Student: How does a binder hold on to a surface where nonpolar side chains lie among charged and polar groups that water already satisfies? My target is human TATA-binding protein-associated factor 172 (BTAF1), and my binder is a nanobody.

Target: AFLNKYKLHGILCDDMGLGKTLQSICILAGDHCHRAQEYARSKLAECMPLPSLVVCPPTLTGHWVDEVGKFCSREYLNPLHYTGPPTERIRLQHQVKRHNLIVASYDVVRNDIDFFRNIKFNYCILDEGHVIKNGKTKLSKAVKQLTANYRIILSGTPIQNNVLELWSLFDFLMPG

Starting nanobody: EVQLVESGGGLVKPGGSLRLSCAASGFTFSDYAAAWFRQAPGKEREFVSAIWRGGDTTYADSVKGRFTISRDNAKNSLYLQMNSLRAEDTAVYYCATGSYLYPWQEGVEAFDYWGQGTLVTVSS

Predicted complex (target, then binder):
């Protein structure tokens, strides 16, 4: 086998959905490691550690946390499962500094957008991103308030709304 | 390199006003929360006020209604308007910003960059 060809630590997936999640985890872990090393060496502000955010359907938040734990040491990615009723989420907000990755559902991000819009993220990954294809919904308006260096949309289905596809490409091409 | 330089401190009588400024350089100021802390003689550094990336502001209970934080992103500057000053406001005031910016982290450990401070003395 040629597991070291891509340096993905032997975690290349069998199908497209599993592959995208693992590829995303590798991108996050690699970039966060590089930024942490550069910041420790140089103290340059552009290398300042910033957390990343994964937004996904509520049924998938646990899967993302589990996949990160399976394939990454916590020294590279330390996820916070941002979930639960409002009182638990307030408690979790106080713990964000201890983590470099937040995993939350779309509805939770919408409901707590005042918290999330105050954070500058390194990566913002939208899993199953077709849920924001209507740009006029409360959900889409909330997601547009998120700020990140990089935005990634993952989808196992074709993007059916050209407006969302253009919005996503535009956000990708305008680095923050 | 990141630099934060405070100015505007001085001696003022009780009931008076001062406006502190903090000039930021070496980073994109608007991407981060900015805060004021203060340290009175013999005491620990304490939170005064912050303006968060989204524009929301927070204040310590002891200064609410008397102090107003603001910033000018075009000038990379943070300000603290201090009115109705009291003797207990006497302290060295520090400008700060940090690497993890969210609205509820008001402890000193949340901030990585600090200025040298400017002394405010409120005295008869």
């Amino acid at each position: 086998a040629f597991l070291n060809k891509y340096k993905l630590h032997g975690i290349l997936c069998d199908d497209m959905g599993l592959g995208k999640t693992l590829q995303s985890i590798c991108i996050l872990a690699g970039d966060h490691c590089h930024r942490a090393q550069e910041y420790a060496r140089s103290k340059l502000a552009e290398c300042m550690p910033l957390p990343s955010l994964v937004v996904c359907p509520p049924t998938l938040t646990g899967h993302w946390v589990d996949e990160v734990g399976k394939f990454c040491s916590r020294e590279y990615l330390n996820p916070l499962h941002y979930t639960g009723p409002p009182t638990e989420r307030i408690r979790l907000q106080h713990q964000v500094k201890r983590h470099n990755l937040i995993v939350a559902s779309y509805d939770v991000v919408r409901n707590d957008i005042d918290f999330f819009r105050n954070i500058k993220f390194n990566y913002c990954i939208l899993d199953e991103g077709h849920v924001i294809k209507n740009g006029k919904t409360k959900l889409s308006k909330a997601v547009k308030q998120l700020t990140a260096n990089y935005r990634i949309i993952l989808s196992g289905t074709p993007i059916q709304n050209n407006v969302l596809e253009l919005w996503s490409l535009f956000d990708f091409l305008m680095p923050g | 390199e990141v630099q934060l330089v405070e100015s505007g401190g001085g001696l003022v009588k009780p009931g008076g006003s001062l406006r502190l400024s903090c000039a930021a350089s070496g980073f994109t100021f608007s991407d981060y929360a900015a805060a004021w802390f203060r340290q009175a003689p013999g005491k620990e550094r304490e939170f005064v006020s912050a303006i968060w990336r989204g524009g929301d502001t927070t204040y310590a209970d002891s200064v609410k209604g008397r102090f107003t934080i603001s910033r000018d992103n075009a000038k990379n500057s943070l300000y603290l308007q201090m009115n109705s000053l009291r003797a207990e406001d006497t302290a060295v005031y520090y400008c700060a910003t940090g690497s993890y910016l969210y609205p509820w982290q008001e402890g000193v450990e949340a901030f990585d960059y600090w200025g040298q401070g400017t002394l405010v003395t409120v005295s008869s």

Tutor: It has to cover nonpolar surface while replacing the hydrogen bonds of any water it displaces. Every structure here, like every gain, loss or tie, is computed rather than measured. Numbering runs sequentially along each chain, with no antibody scheme, and each mutant is compared with the best design so far, the reference.

Student: The starting nanobody has no reliable pose, so S99 in its CDR3 has no assignable partners. If we make S99F, do we lose affinity?

Tutor: No, the prediction is equally poor for both. The mutant cannot be placed reliably either, so we keep the start.

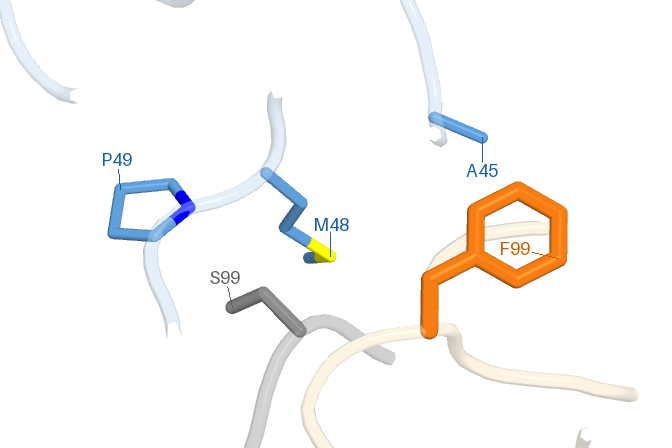
S99F near target A45, M48 and P49, with the old side chain gray, the new one orange and target residues blue. Throughout, dashed lines are the polar contacts of just the one model drawn; some don't hold up in repeat predictions, and the text doesn't count them.

Student: R53 in CDR2 likewise has no defined contacts. Does R53M favour binding or disfavour it?

Tutor: It greatly favours predicted binding and becomes the reference. M53 rests against target N118, I119, K120 and T147. An uncharged side chain probably suits this patch better than a positive arginine beside the target's lysine.

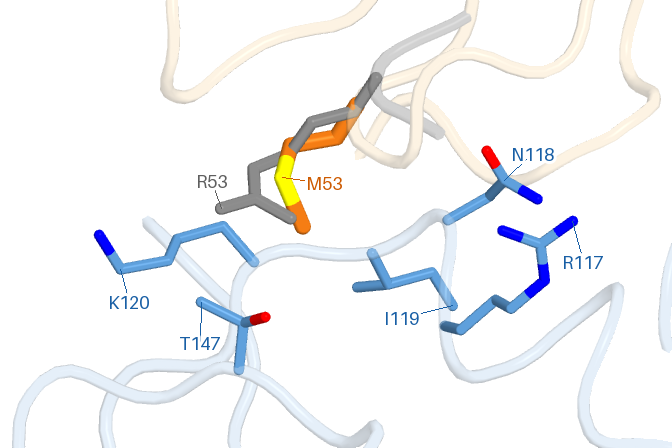
R53M beside target N118, I119, K120 and T147.

Student: M53 covers that patch, while binder S99 touches target M48 and P49 and hydrogen-bonds through its backbone to K97. Would M53H/S99Y strengthen the grip?

Tutor: No, it weakens the modelled grip, and the pose becomes uncertain. Tyrosine may be too bulky at 99, but this pair cannot separate the two effects.

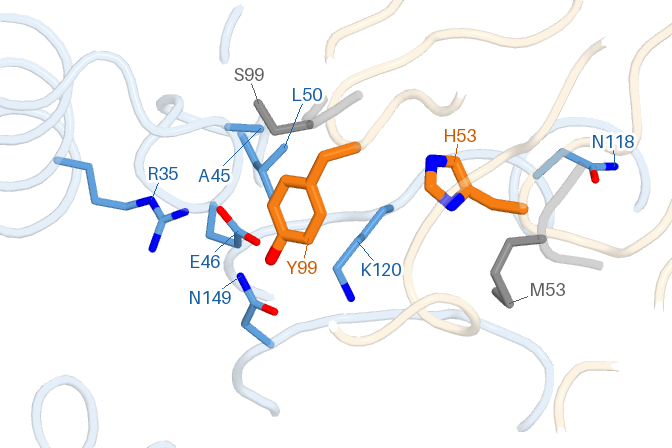
M53H/S99Y, with the old binder overlaid on the new pose, near target R35, A45, L50, N118 and K120.

Student: Unlike M53, binder A33 in CDR1 and L101 in CDR3 make no lasting contact. Would ordering A33Y/M53H/L101V give me a better binder?

Tutor: No, an equivalent one by prediction, so the reference stays. H53 covers target N118, I119 and K120 and hydrogen-bonds to T147, while binder Y33 and V101 find no steady partner. Histidine seems acceptable, which casts suspicion on S99Y in the previous mutant.

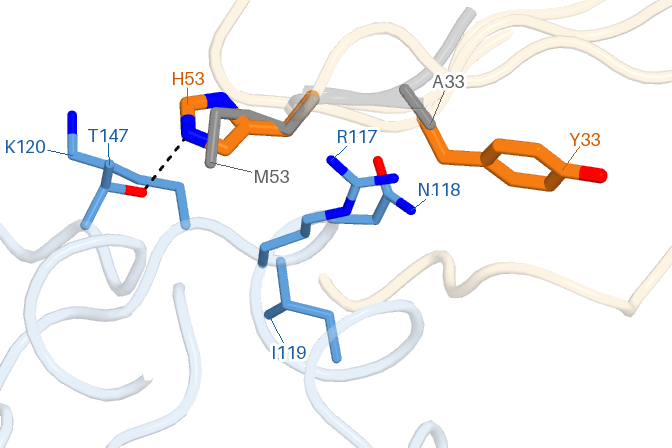
M53H and A33Y, with target N118, I119, K120 and T147.

Student: In CDR3, Y102 lies against target P51, V96, K97, F115 and I119 and bonds to the H99 backbone. Binder E109 grazes target K97, to which the binder's A110 backbone hydrogen-bonds. How would binding shift with M53Y/Y102S/E109D/A110T?

Tutor: It is predicted to strengthen greatly, and all four substitutions carry forward. Y53 keeps methionine's partners and adds a backbone-to-backbone hydrogen bond with target N118. S102 touches target V96 and bonds to the Q93 backbone, D109 has no stable contact, and T110 keeps the bond to K97. Binder W104 now reaches target F115, and binder Q105 meets Q93 and H94. These gains may offset the lost ring at 102, but no single substitution can take the credit.

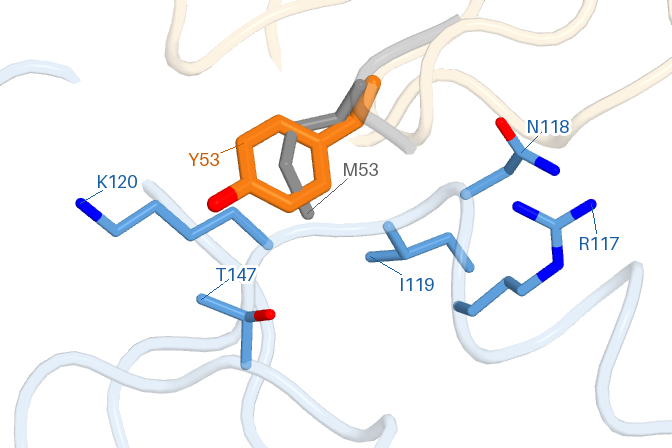
M53Y beside target N118, I119, K120 and T147.

Student: Binder L101 now brushes target K97 and I119, and T110 has that backbone bond. If we make L101I/T110S, do we lose affinity?

Tutor: No, computed affinity is about the same, and the reference stands. I101 grazes target I119 and S110 retains the bond, plausibly because it needs only the backbone.

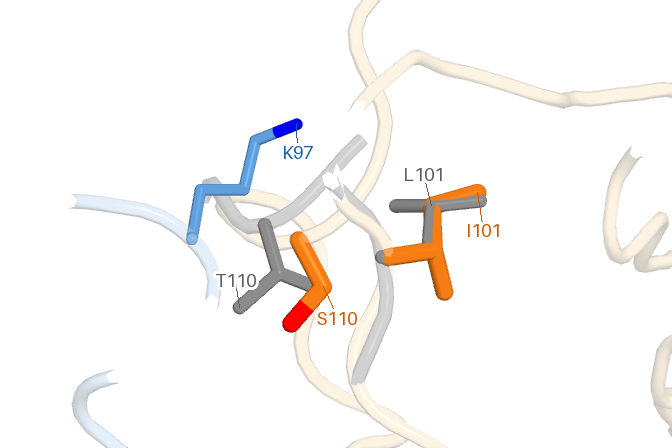
L101I/T110S near target K97.

Student: In CDR1, Y32 lies on target M48 and L50 and bonds to the M48 backbone, while binder Y53 covers the N118 patch. Does Y32W/Y53T favour binding or disfavour it?

Tutor: It strongly disfavours it in the model. W32 keeps only the packing on target M48. T53 still bonds to the target's N118 backbone but no longer reaches T147, and binder G26 and F27 leave target A45. A poorer fit in either loop could be responsible.

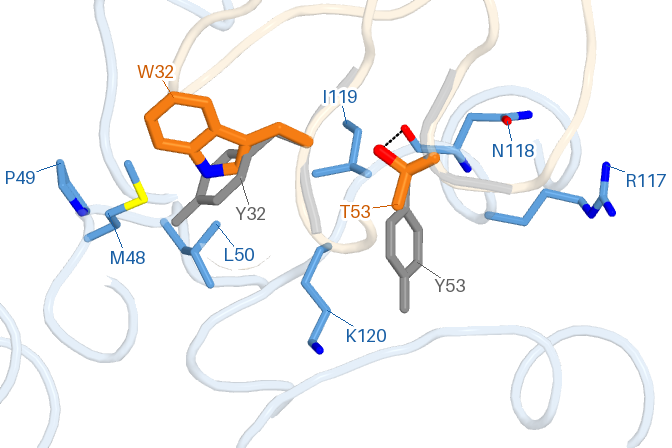
Y32W/Y53T with target M48, P49, L50, N118, I119 and K120.

Student: T28 in CDR1 only skims target A45. Would T28R/L101I/T110S, which includes the pair near target K97, strengthen the grip?

Tutor: No, predicted binding stays roughly where it was, so nothing is adopted. R28 also only skims A45, apparently finding no partner for its charge.

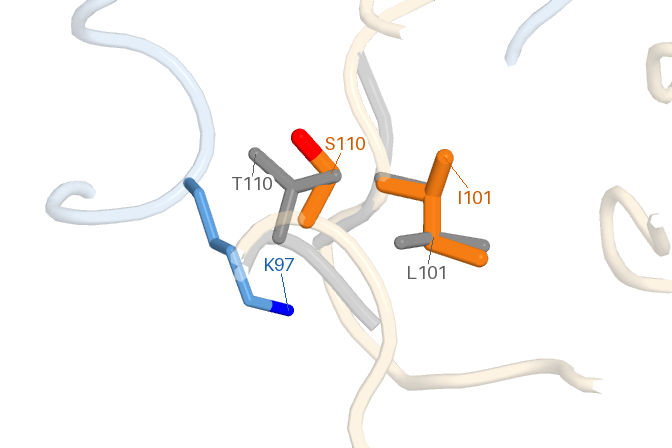
The L101I and T110S substitutions beside target K97.

Student: Binder Y53 rests on the N118 patch, and S102 meets target Q93 and V96. Would ordering Y53H/S102Y give me a better binder?

Tutor: Yes, a better one by prediction, and it becomes the reference. H53 keeps the backbone bond with target N118 and hydrogen-bonds to T147. Y102 spreads across target P51, V96, I102, F115 and I119 and bonds to the H99 backbone. Both rings combine packing with a polar contact, which probably suits this mixed surface, though their contributions are not separated.

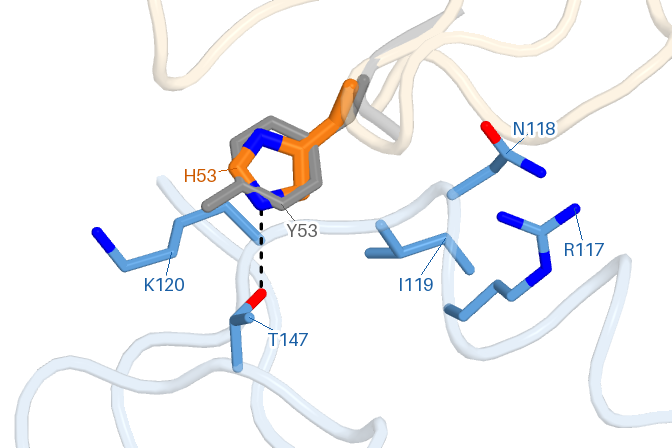
Y53H beside target N118, I119, K120 and T147.

Student: In this reference, L101 has no steady partner and T110 just grazes target K97. How would binding shift with L101I/T110S now?

Tutor: It is expected to weaken. I101 brushes K97 and the S110 backbone bonds to it, but binder V2 and F27 leave target M48 as contacts form at K43 and A45. A previously neutral pair may be costly here because it changes how the nanobody sits.

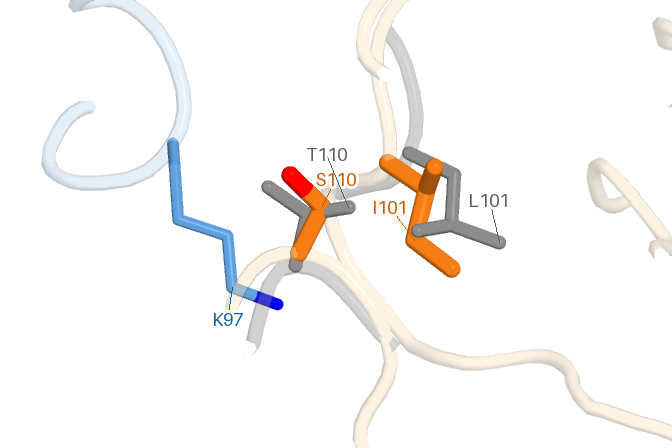
L101I/T110S with target K97.

Student: Binder H53 bonds to target N118 and T147, whereas D109 and T110 touch little. If we make H53Q/D109E/T110A, do we lose affinity?

Tutor: Yes, predicted affinity falls sharply, and no trustworthy pose remains. Glutamine may replace the ring poorly, or D109 and T110 may help shape CDR3; the contacts cannot tell us.

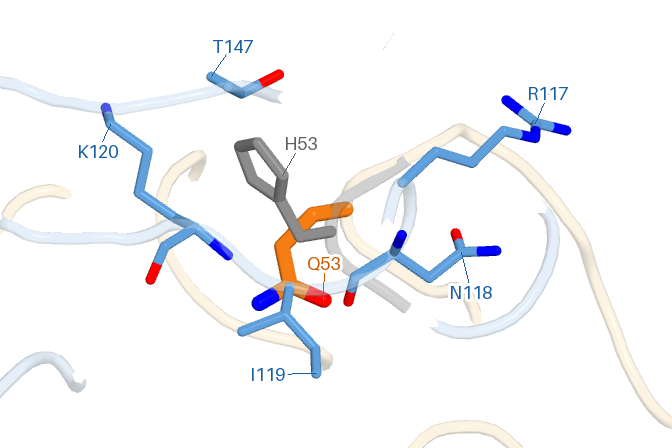
H53Q with target N118, I119, K120 and T147.

Student: Binder Y32 holds the target's M48 loop, Y102 covers the nonpolar cluster around target V96, and T110 sits by target K97. Does Y32V/Y102I/T110S favour binding or disfavour it?

Tutor: It heavily disfavours modelled binding. V32 loses steady contact. Binder I102 touches target V96, K97 and F115 but lacks the bond to H99, while S110 bonds to K97. The shorter aliphatic side chains probably miss tyrosine's reach and hydroxyl, though neither change is isolated.

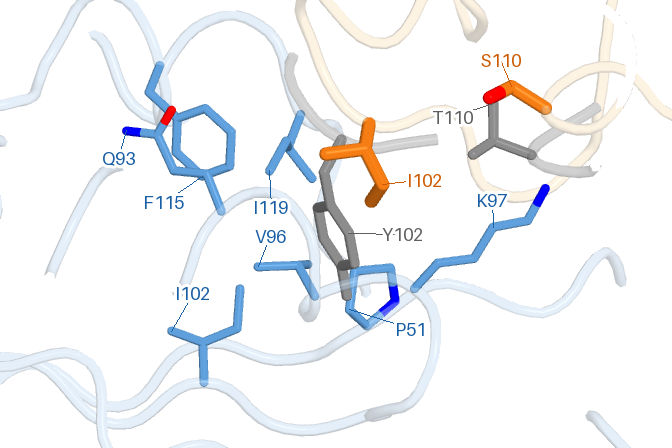
Y102I and T110S with target P51, V96, K97, I102, F115 and I119.

Student: A34 in CDR1, like L101, has no lasting contact, and T110 has little. Would A34M/L101I/T110S strengthen the grip?

Tutor: No, the computed grip weakens. M34 and I101 find no steady partner, and binder V2 again leaves target M48. L101I/T110S already does worse on this reference, so A34M need not be the cause.

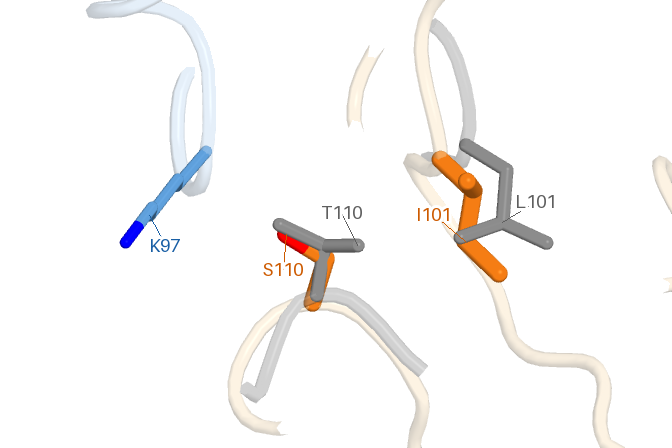
L101I and T110S near target K97.

Student: With H53 on the target's N118 patch and Y102 on its nonpolar cluster, would ordering H53Y/L101I/Y102S give me a better binder?

Tutor: No, a worse one is predicted. Y53 packs without histidine's hydrogen bonds, I101 makes only glancing contact, and S102 meets just target V96 and Q93. This largely undoes Y53H/S102Y, which likely explains the loss.

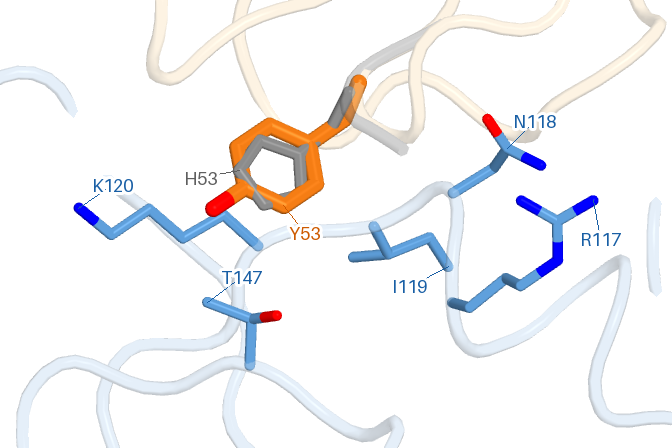
H53Y beside target N118, I119, K120 and T147.

Student: Which design comes out best overall?

Tutor: The one carrying R53H/E109D/A110T relative to the start. It is predicted to bind far better, with a confidently modelled interface.

Final nanobody: EVQLVESGGGLVKPGGSLRLSCAASGFTFSDYAAAWFRQAPGKEREFVSAIWHGGDTTYADSVKGRFTISRDNAKNSLYLQMNSLRAEDTAVYYCATGSYLYPWQEGVDTFDYWGQGTLVTVSS

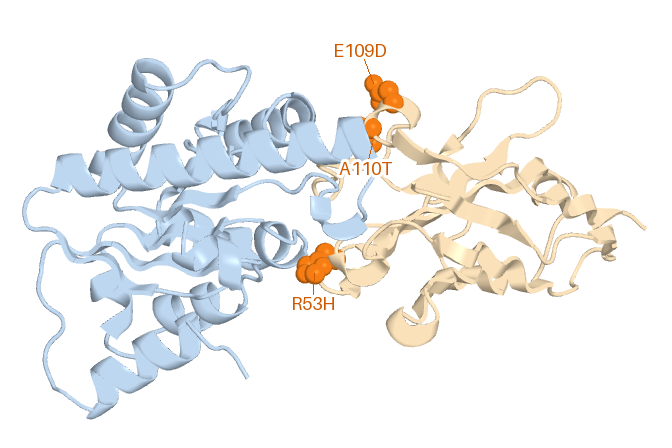
The final complex, with the target pale blue, the binder pale orange and side chains that differ from the start as orange spheres.

Student: So what does this target want from a binder?

Tutor: The predictions favour an uncharged side chain at binder position 53 that spans target N118, I119, K120 and T147. Methionine and tyrosine both serve, and histidine adds a hydrogen bond to T147. They favour tyrosine at 32 against the target's M48 loop and at 102 on its nonpolar cluster, each also bonding to target backbone, although serine is workable at 102. Around these, binder Y100, P103 and W104 add packing, while D31 and D56 form salt bridges with target K120 and R117 respectively.

They also favour keeping S99, L101, D109 and T110, though direct contacts do not explain the last three. The clearest thing to avoid is arginine at 53. Threonine or glutamine there, valine or tryptophan at 32, tyrosine at 99 and isoleucine at 102 also look unfavourable, but that evidence comes only from combined substitutions.